# Recognition of a prophage protein by a nanobody

The site on this prophage protein posed a problem of mixed chemistry. Its helices placed greasy side chains beside charged ones, while neighbouring loops exposed polar backbone. A binder had to cover the nonpolar surface without leaving the polar groups short of partners.

Target sequence: MSTPLKMELLIDGKKQTFTESFIPAGRILDALDLIETDNSDRKLRDVFEERVAFLAKVFTNPLATTEAIWNGFNAIDFDDRTFAIICKVAGVNPKKLQMATTPE

Starting nanobody (VHH), 117 residues: QVQLVESGGGLVQAGGSLRLSCAASGIDISFYDMAWYRQDPGKQRALVARITKDEDIDYDDSVKGRFTISRDNAKNTVHLQMNSLKPEDTAVYYCNALWVSVRLKYWGQGTQVTVSS

Modelled complex:
Amino acid sequence: MSTPLKMELLIDGKKQTFTESFIPAGRILDALDLIETDNSDRKLRDVFEERVAFLAKVFTNPLATTEAIWNGFNAIDFDDRTFAIICKVAGVNPKKLQMATTPE
Amino acid sequence: QVQLVESGGGLVQAGGSLRLSCAASGIDISFYDMAWYRQDPGKQRALVARITKDEDIDYDDSVKGRFTISRDNAKNTVHLQMNSLKPEDTAVYYCNALWVSVRLKYWGQGTQVTVSS
């Protein structure tokens, strides 16, 4: 709660940090949809596209476009870093989410 | 195509041991939380043991101290060492792979474990 939401992107060869101190409560529902949706029937590409769209919606700086987000994350840690941001918006500990998942 | 193949089930006397193996192909299990579930007739699958991609381990209370889950990411395999088996452990055991962040799941076909008195 006291720590603002941050996203660091590489833009034009330099690190730029985007910060949000006010996040409308509706973003919690968007984040929960991302966390709770069963994606077994879906392409991984579509799942990641939805995350990028969410990030572009949450971070209001006009430089935080979907293109900048796709280009600004290292592909190797994109999953972990974007998921951590989504969980922070939802108020969910990603480690505890592992324990709560039920089989289908 | 992703495939999880369980092996090592069978018939064993109470007090005995079995080692279940799960061989994965089509995925790299290092990205996945791996688990063993059991299914009794007419019931939903129930978690027996889980080992996360970060190697945190969780067991159902009924098997703590008797079962040990392990993973070998280099061989793309997961194991369940089942010691001090009881008739109550009789069930079909399933291997499960879960990519938590994307909610992607795979299941094996199951292997029967039968523990006789």
């Amino acid at each position: 709660m006291s720590t603002p939401l941050k996203m660091e992107l590489l833009i034009d060869g330099k690190k730029q940090t985007f910060t949000e101190s006010f996040i409308p409560a509706g973003r919690i529902l968007d984040a929960l949809d991302l966390i709770e949706t069963d994606n077994s029937d879906r392409k991984l590409r579509d799942v990641f596209e939805e995350r990028v769209a969410f990030l572009a919606k949450v971070f209001t700086n006009p430089l935080a476009t979907t293109e900048a987000i796709w280009n600004g994350f290292n592909a190797i840690d994109f999953d972990d870093r974007t998921f951590a941001i989504i969980c922070k918006v939802a108020g969910v500990n990603p480690k505890k989410l592992q324990m709560a998942t039920t089989p289908e | 195509q992703v495939q999880l193949v369980e092996s090592g089930g069978g018939l064993v006397q109470a007090g005995g041991s079995l080692r279940l193996s799960c061989a994965a192909s089509g995925i790299d299990i290092s990205f996945y939380d791996m688990a063993w579930y059991r299914q009794d007739p007419g019931k939903q699958r129930a978690l027996v043991a889980r080992i996360t991609k970060d190697e945190d381990i969780d067991y159902d209370d009924s098997v703590k101290g008797r079962f040990t889950i392990s993973r070998d990411n280099a061989k793309n395999t997961v194991h369940l060492q089942m010691n001090s088996l009881k008739p109550e452990d009789t069930a079909v055991y399933y291997c499960n792979a879960l990519w938590v962040s994307v909610r992607l799941k795979y299941w094996g076909q199951g292997t029967q474990v039968t523990v006789s008195s």

All structures and changes in binding described here came from a computational model that assessed predicted interfaces, and none was measured. Residues are numbered sequentially along each chain, without an antibody numbering scheme.

At the outset, the nanobody's CDR3 loop lay against target Leu44, Asp79, Phe83, Leu97 and Gln98 and paired its backbone with target Asn39. Each candidate was compared with the parent, meaning the best design up to that point. Mutations always refer to the nanobody.

1. The CDR3 mutation p.Ser101His was predicted to be neutral. Serine hydrogen-bonded to target Asp79, packed against Phe83 and used its backbone to bond with Arg51. Histidine, also a hydrogen-bond donor, preserved these interactions and added packing against target Asp79 and Asp80. Losses elsewhere, including the contact between binder Val102 and target Phe48, may have offset this. The parent was retained.

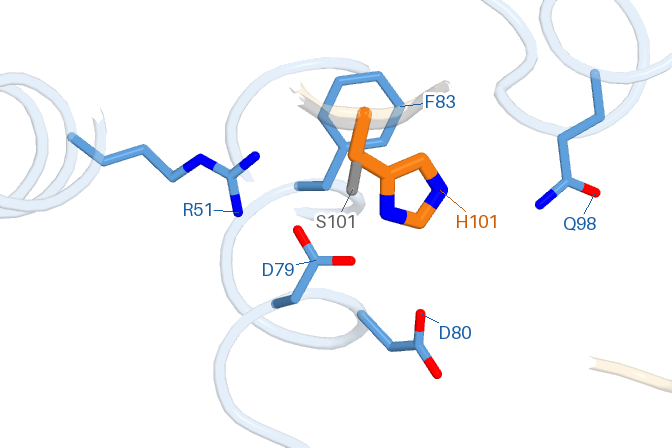
The p.Ser101His mutation near target Arg51, Asp79, Asp80 and Phe83, with the old side chain in gray, the new one in orange and target residues in blue. Only one of the repeated predictions is pictured each time, with dashes for its possible hydrogen bonds; the discussion ignores those that don't recur across predictions.

2. At the same position, p.Ser101Tyr was predicted to be deleterious, and the model could not place the candidate reliably. Tyrosine keeps a hydroxyl but carries it at the end of a large ring, probably too far out to replace serine's bond to target Asp79.

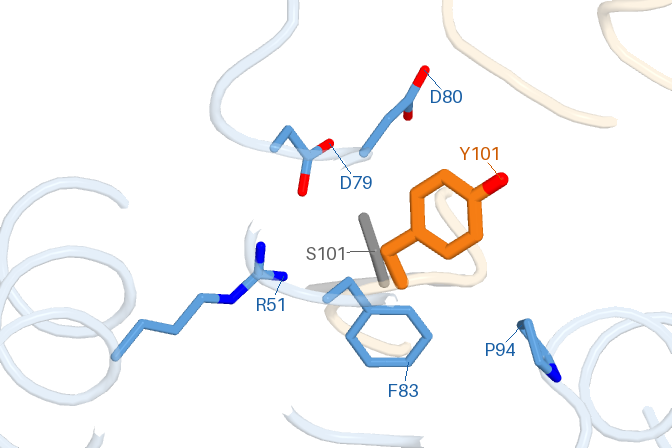
The p.Ser101Tyr mutation with target Arg51, Asp79, Asp80, Phe83 and Pro94.

3. A deleterious effect was also predicted for p.Ser101Asp, again without a dependable binding mode. Aspartate is fairly small, so charge was the likelier cause: it would replace a hydrogen-bond donor with a carboxylate beside target Asp79 and Asp80.

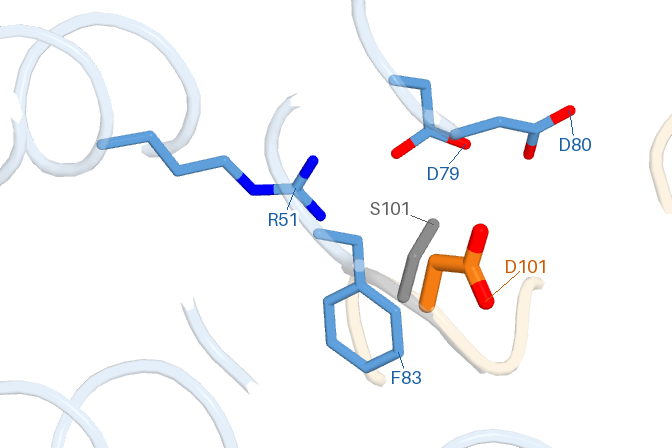
The p.Ser101Asp mutation with target Arg51, Asp79, Asp80 and Phe83.

4. One residue earlier in CDR3, p.Val100Phe was predicted to be beneficial. Valine touched target Leu97 and Gln98; phenylalanine kept those contacts and reached Phe83, plausibly covering more nonpolar surface. Binder Arg103 also gained a hydrogen bond to the backbone of target Ile35. This candidate became the parent.

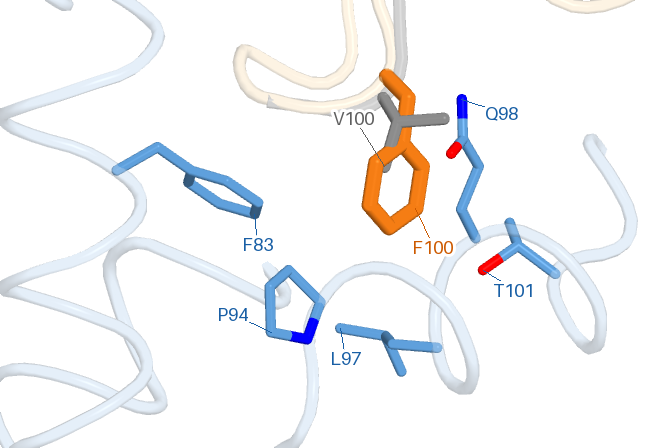
The p.Val100Phe mutation among target Phe83, Pro94, Leu97, Gln98 and Thr101.

5. In CDR2, p.Asp56Glu was predicted to be neutral. Both acids formed a salt bridge with target Lys95, whose flexible side chain could presumably accommodate either length. The parent kept aspartate.

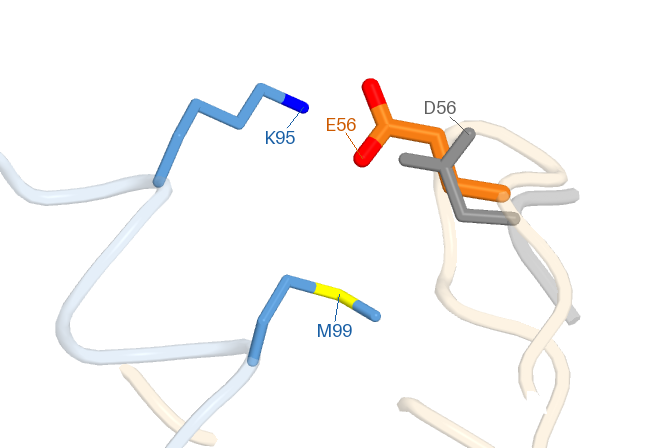
The p.Asp56Glu mutation beside target Lys95 and Met99.

6. For p.Ser101Leu in CDR3, the prediction was strongly deleterious, and no credible arrangement of the complex emerged. Leucine might suit nearby target Phe83, but it cannot replace serine's hydrogen bond to Asp79 and would probably crowd that carboxylate with hydrocarbon.

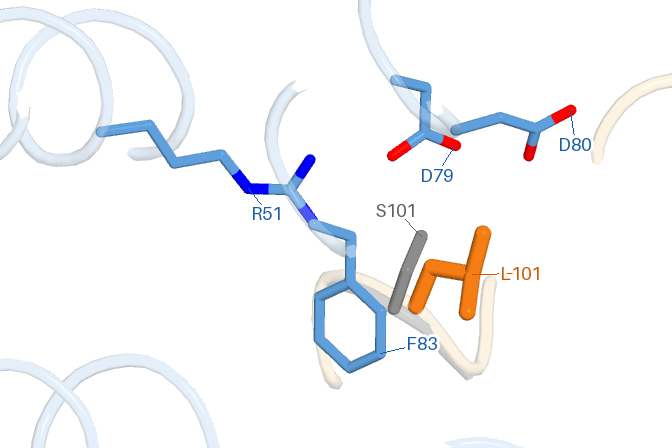
The p.Ser101Leu mutation with target Arg51, Asp79, Asp80 and Phe83.

7. Further along CDR3, p.Leu104Ser was predicted to be beneficial. Leucine only grazed target Asn39, Ser40 and Arg42, and serine likewise just brushed the first two. Binder Arg103 gained packing against target Ile35, although binder Arg50 lost its interactions with target Gln98 and Met99. The contacts gave no clear explanation, but a small polar residue may have suited this polar loop better. The mutation was carried forward.

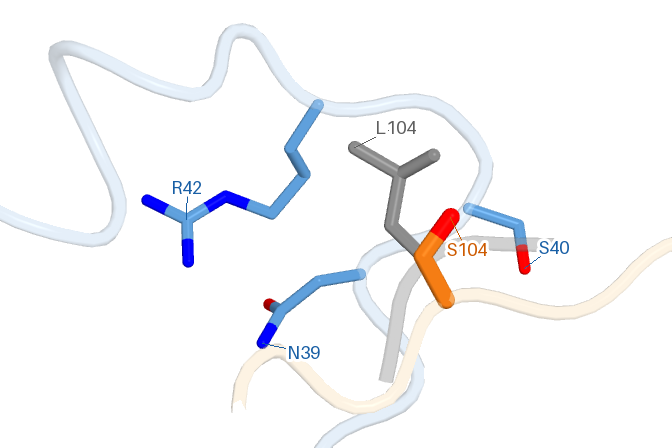
The p.Leu104Ser mutation beside target Asn39, Ser40 and Arg42.

8. Changing that serine, p.Ser104Glu was predicted to be deleterious. Glutamate packed against target Ser40, and several CDR2 contacts appeared, including a salt bridge from binder Lys53 to target Asp80. Binder Arg103, however, no longer packed against target Ile35. The gains did not account for the outcome; perhaps the longer, charged side chain sat poorly against the loop. Serine stayed.

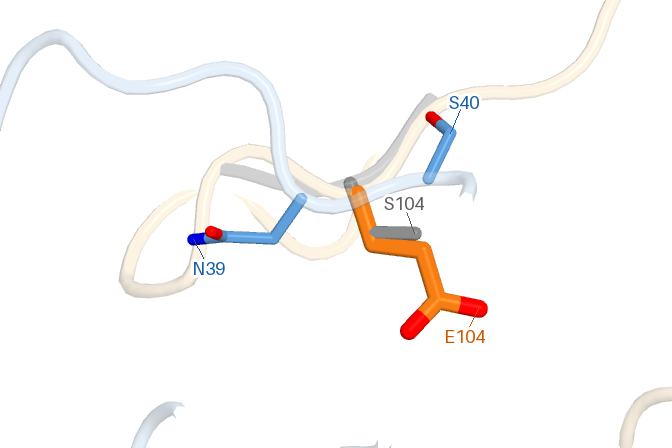
The p.Ser104Glu mutation beside target Asn39 and Ser40.

9. Repeated in the current parent, p.Asp56Glu was again predicted to be neutral. This time neither acid at the CDR2 position held a persistent contact with the target. Binder Trp99 gained packing against target Asp79 to no evident advantage, and the parent was unchanged.

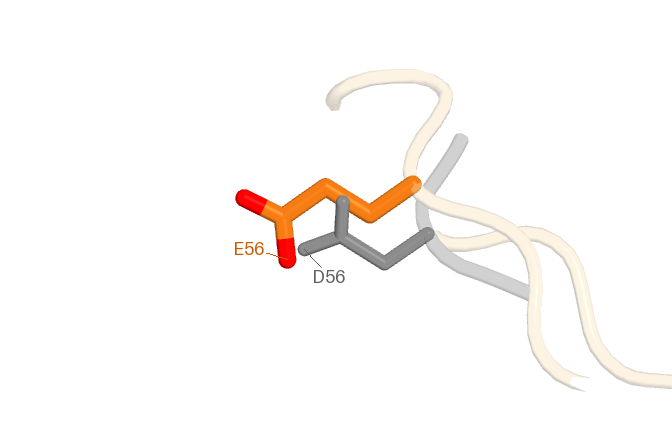
The p.Asp56Glu mutation, with no target residue near enough to be drawn.

10. Also revisited in this parent, p.Ser101His was predicted to be strongly deleterious. The model found no reliable placement to replace the one in which serine engaged target Arg51, Asp79 and Phe83. Histidine had been tolerated before Phe100 and Ser104 entered the binder, so those changes may have left less room for its ring. Their separate effects on this tolerance were not tested.

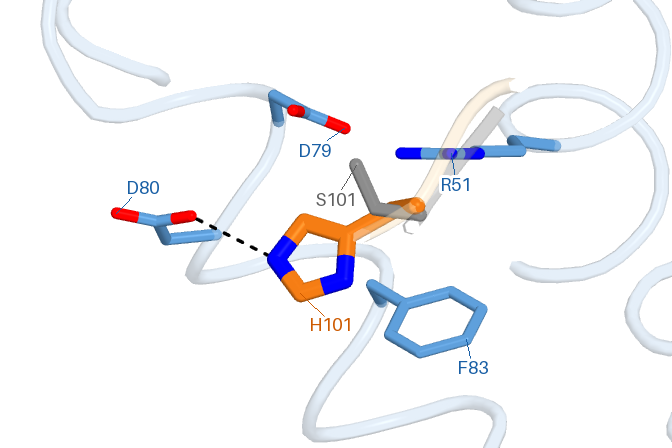
The p.Ser101His mutation with target Arg51, Asp79, Asp80 and Phe83.

11. The prediction for p.Ser104Trp was deleterious. Where serine had made little contact, tryptophan packed against target Asn39 and Leu44 and hydrogen-bonded to the Asn39 backbone, while binder Arg50 recovered its interactions. Yet binder Arg103 lost its backbone pairing with target Asn39 and its packing against Ile35, and binder Val102 lost target Phe48. The bulky ring apparently made its contacts at its neighbours' expense, and it was not kept.

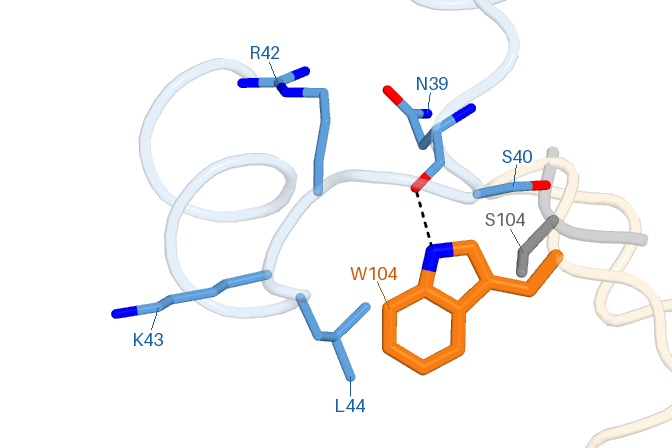
The p.Ser104Trp mutation with target Asn39, Ser40, Arg42, Lys43 and Leu44.

12. At the adjacent CDR3 position, p.Arg103Gly was predicted to be beneficial. Arginine had packed against target Ile35 and hydrogen-bonded to its backbone. Glycine gave up both interactions but retained the main-chain bond to target Asn39, and binder Ser104 gained a hydrogen bond to the Asn39 backbone. Glycine's conformational freedom may have let the two loops fit together more closely. Although binder Arg45 also lost contact with target Pro103, this candidate became the parent.

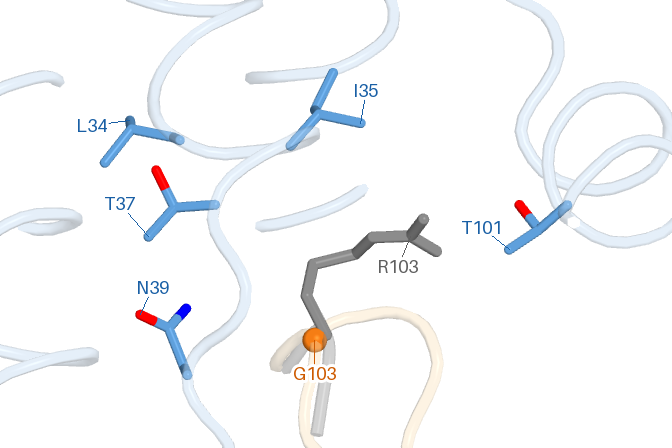
The p.Arg103Gly mutation near target Leu34, Ile35, Thr37 and Asn39.

13. With p.Ser101Phe, the predicted effect was strongly deleterious, and the binding mode became uncertain. Phenylalanine offered no substitute for serine's hydrogen bond to target Asp79, and its ring was probably too large for the space beside Phe83.

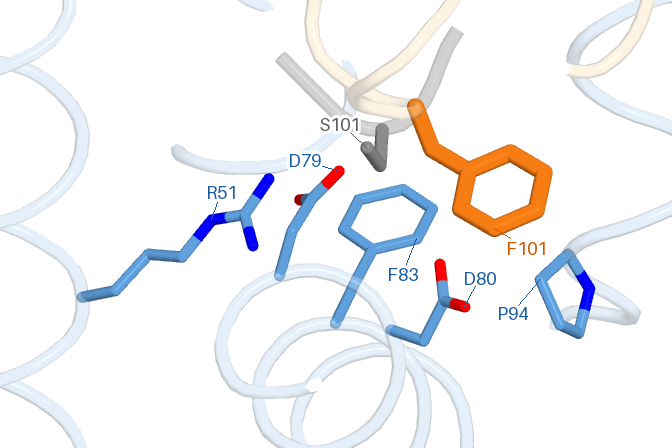
The p.Ser101Phe mutation with target Arg51, Asp79, Asp80, Phe83 and Pro94.

14. At the end of CDR3, p.Tyr106Ser was predicted to be strongly deleterious, leaving no trustworthy model of the complex. Tyrosine had packed against target Ser40 and hydrogen-bonded to its backbone. Serine probably lacked the reach for either role, and the ring may also have supported the shape of CDR3. Tyrosine was retained.

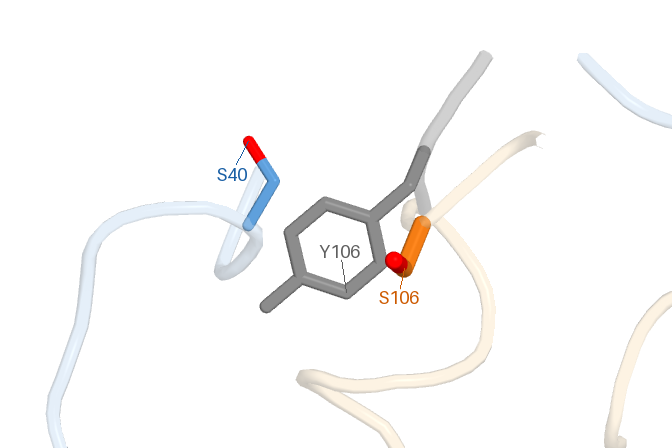
The p.Tyr106Ser mutation beside target Ser40.

15. Near the start of CDR3, p.Leu98Phe was predicted to be beneficial. Leucine had no lasting target contact in this parent, and phenylalanine only skimmed target Leu97 and Gln98. Elsewhere, binder Asp33 gained packing against target Gln98, as did binder Arg50 against target Met99. The ring may therefore have acted indirectly, by settling nearby side chains. This candidate became the parent.

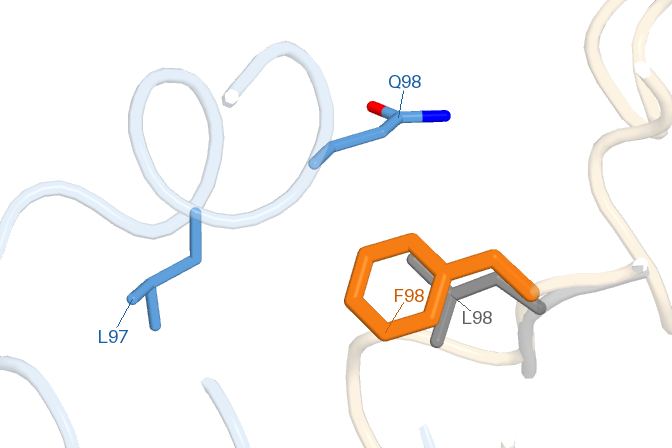
The p.Leu98Phe mutation beside target Leu97 and Gln98.

16. Enlarging a nearby CDR3 ring, p.Phe100Trp was predicted to be deleterious. Phenylalanine packed against target Phe83, Pro94, Leu97 and Gln98. Tryptophan lost Leu97, and binder Asp33 lost its packing against target Gln98. The surface that valine had seemingly underfilled appeared to be a poor fit for indole, so phenylalanine stayed.

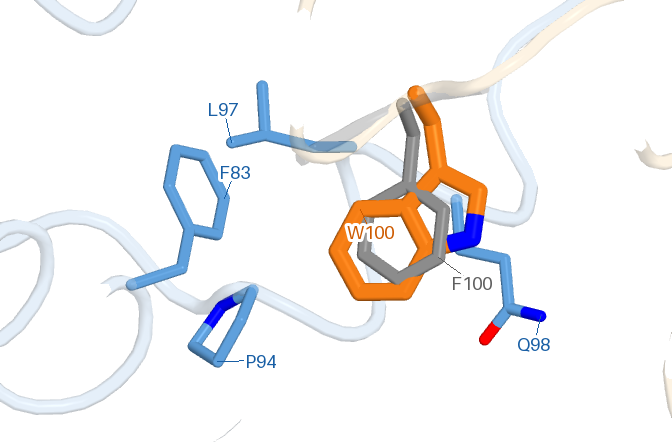
The p.Phe100Trp mutation among target Phe83, Pro94, Leu97 and Gln98.

17. In CDR2, p.Glu55Gly was predicted to be neutral. Neither residue engaged the target consistently, so removing the acid presumably cost the interface little. The parent was retained.

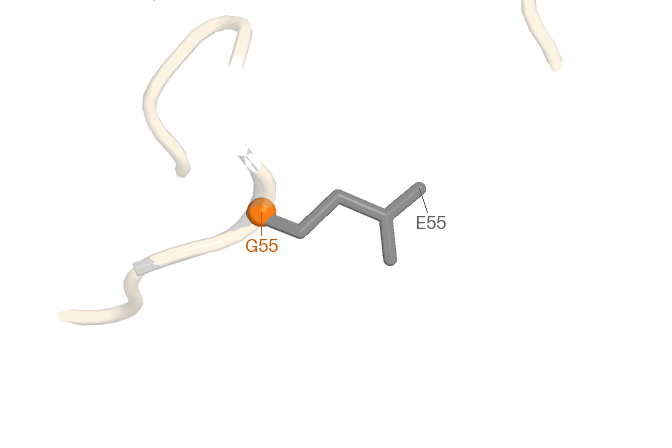
The p.Glu55Gly mutation, with no target residue near enough to be drawn.

The best design was candidate 15, which combined p.Leu98Phe, p.Val100Phe, p.Arg103Gly and p.Leu104Ser. It was predicted to bind far better than the starting nanobody, and its interface was modelled with confidence.

Final sequence: QVQLVESGGGLVQAGGSLRLSCAASGIDISFYDMAWYRQDPGKQRALVARITKDEDIDYDDSVKGRFTISRDNAKNTVHLQMNSLKPEDTAVYYCNAFWFSVGSKYWGQGTQVTVSS

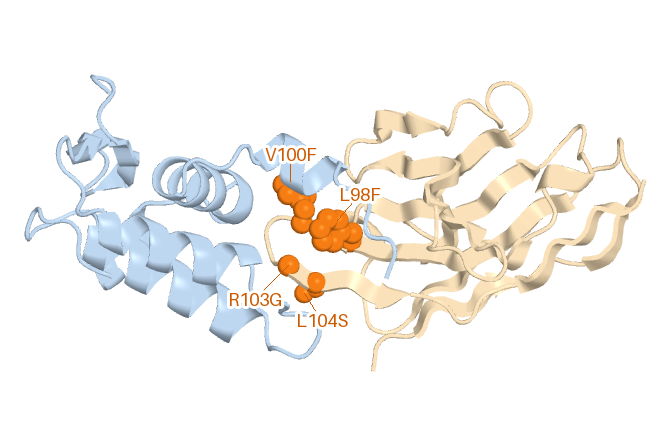
The final complex, with the target in pale blue, the binder in pale orange and side chains that differ from the start as orange spheres.

For this target, the predictions favored an interface carried mainly by CDR3. Binder position 100 was best served by phenylalanine, which covered target Phe83, Pro94, Leu97 and Gln98; valine and tryptophan both did less well. Phenylalanine was also preferred to leucine at binder position 98. Position 101 favored serine, a small, uncharged hydrogen-bond donor for target Asp79. On either side, binder Trp99 and Val102 covered target Leu44, with valine also reaching Phe48, although neither was varied.

Along the target loop at Asn39 and Ser40, the predictions favored hydrogen bonds to the backbone, with glycine at binder position 103, serine at 104 and tyrosine at 106. Binder Asp33 and Arg50 supported the interface at target Gln98 and Met99, while the changes tried at binder positions 55 and 56 made little difference. The predictions argued against bulk or negative charge at binder positions 101 and 104, against shortening Tyr106, and against side chains that gained contacts by disturbing the backbone pairing with target Asn39.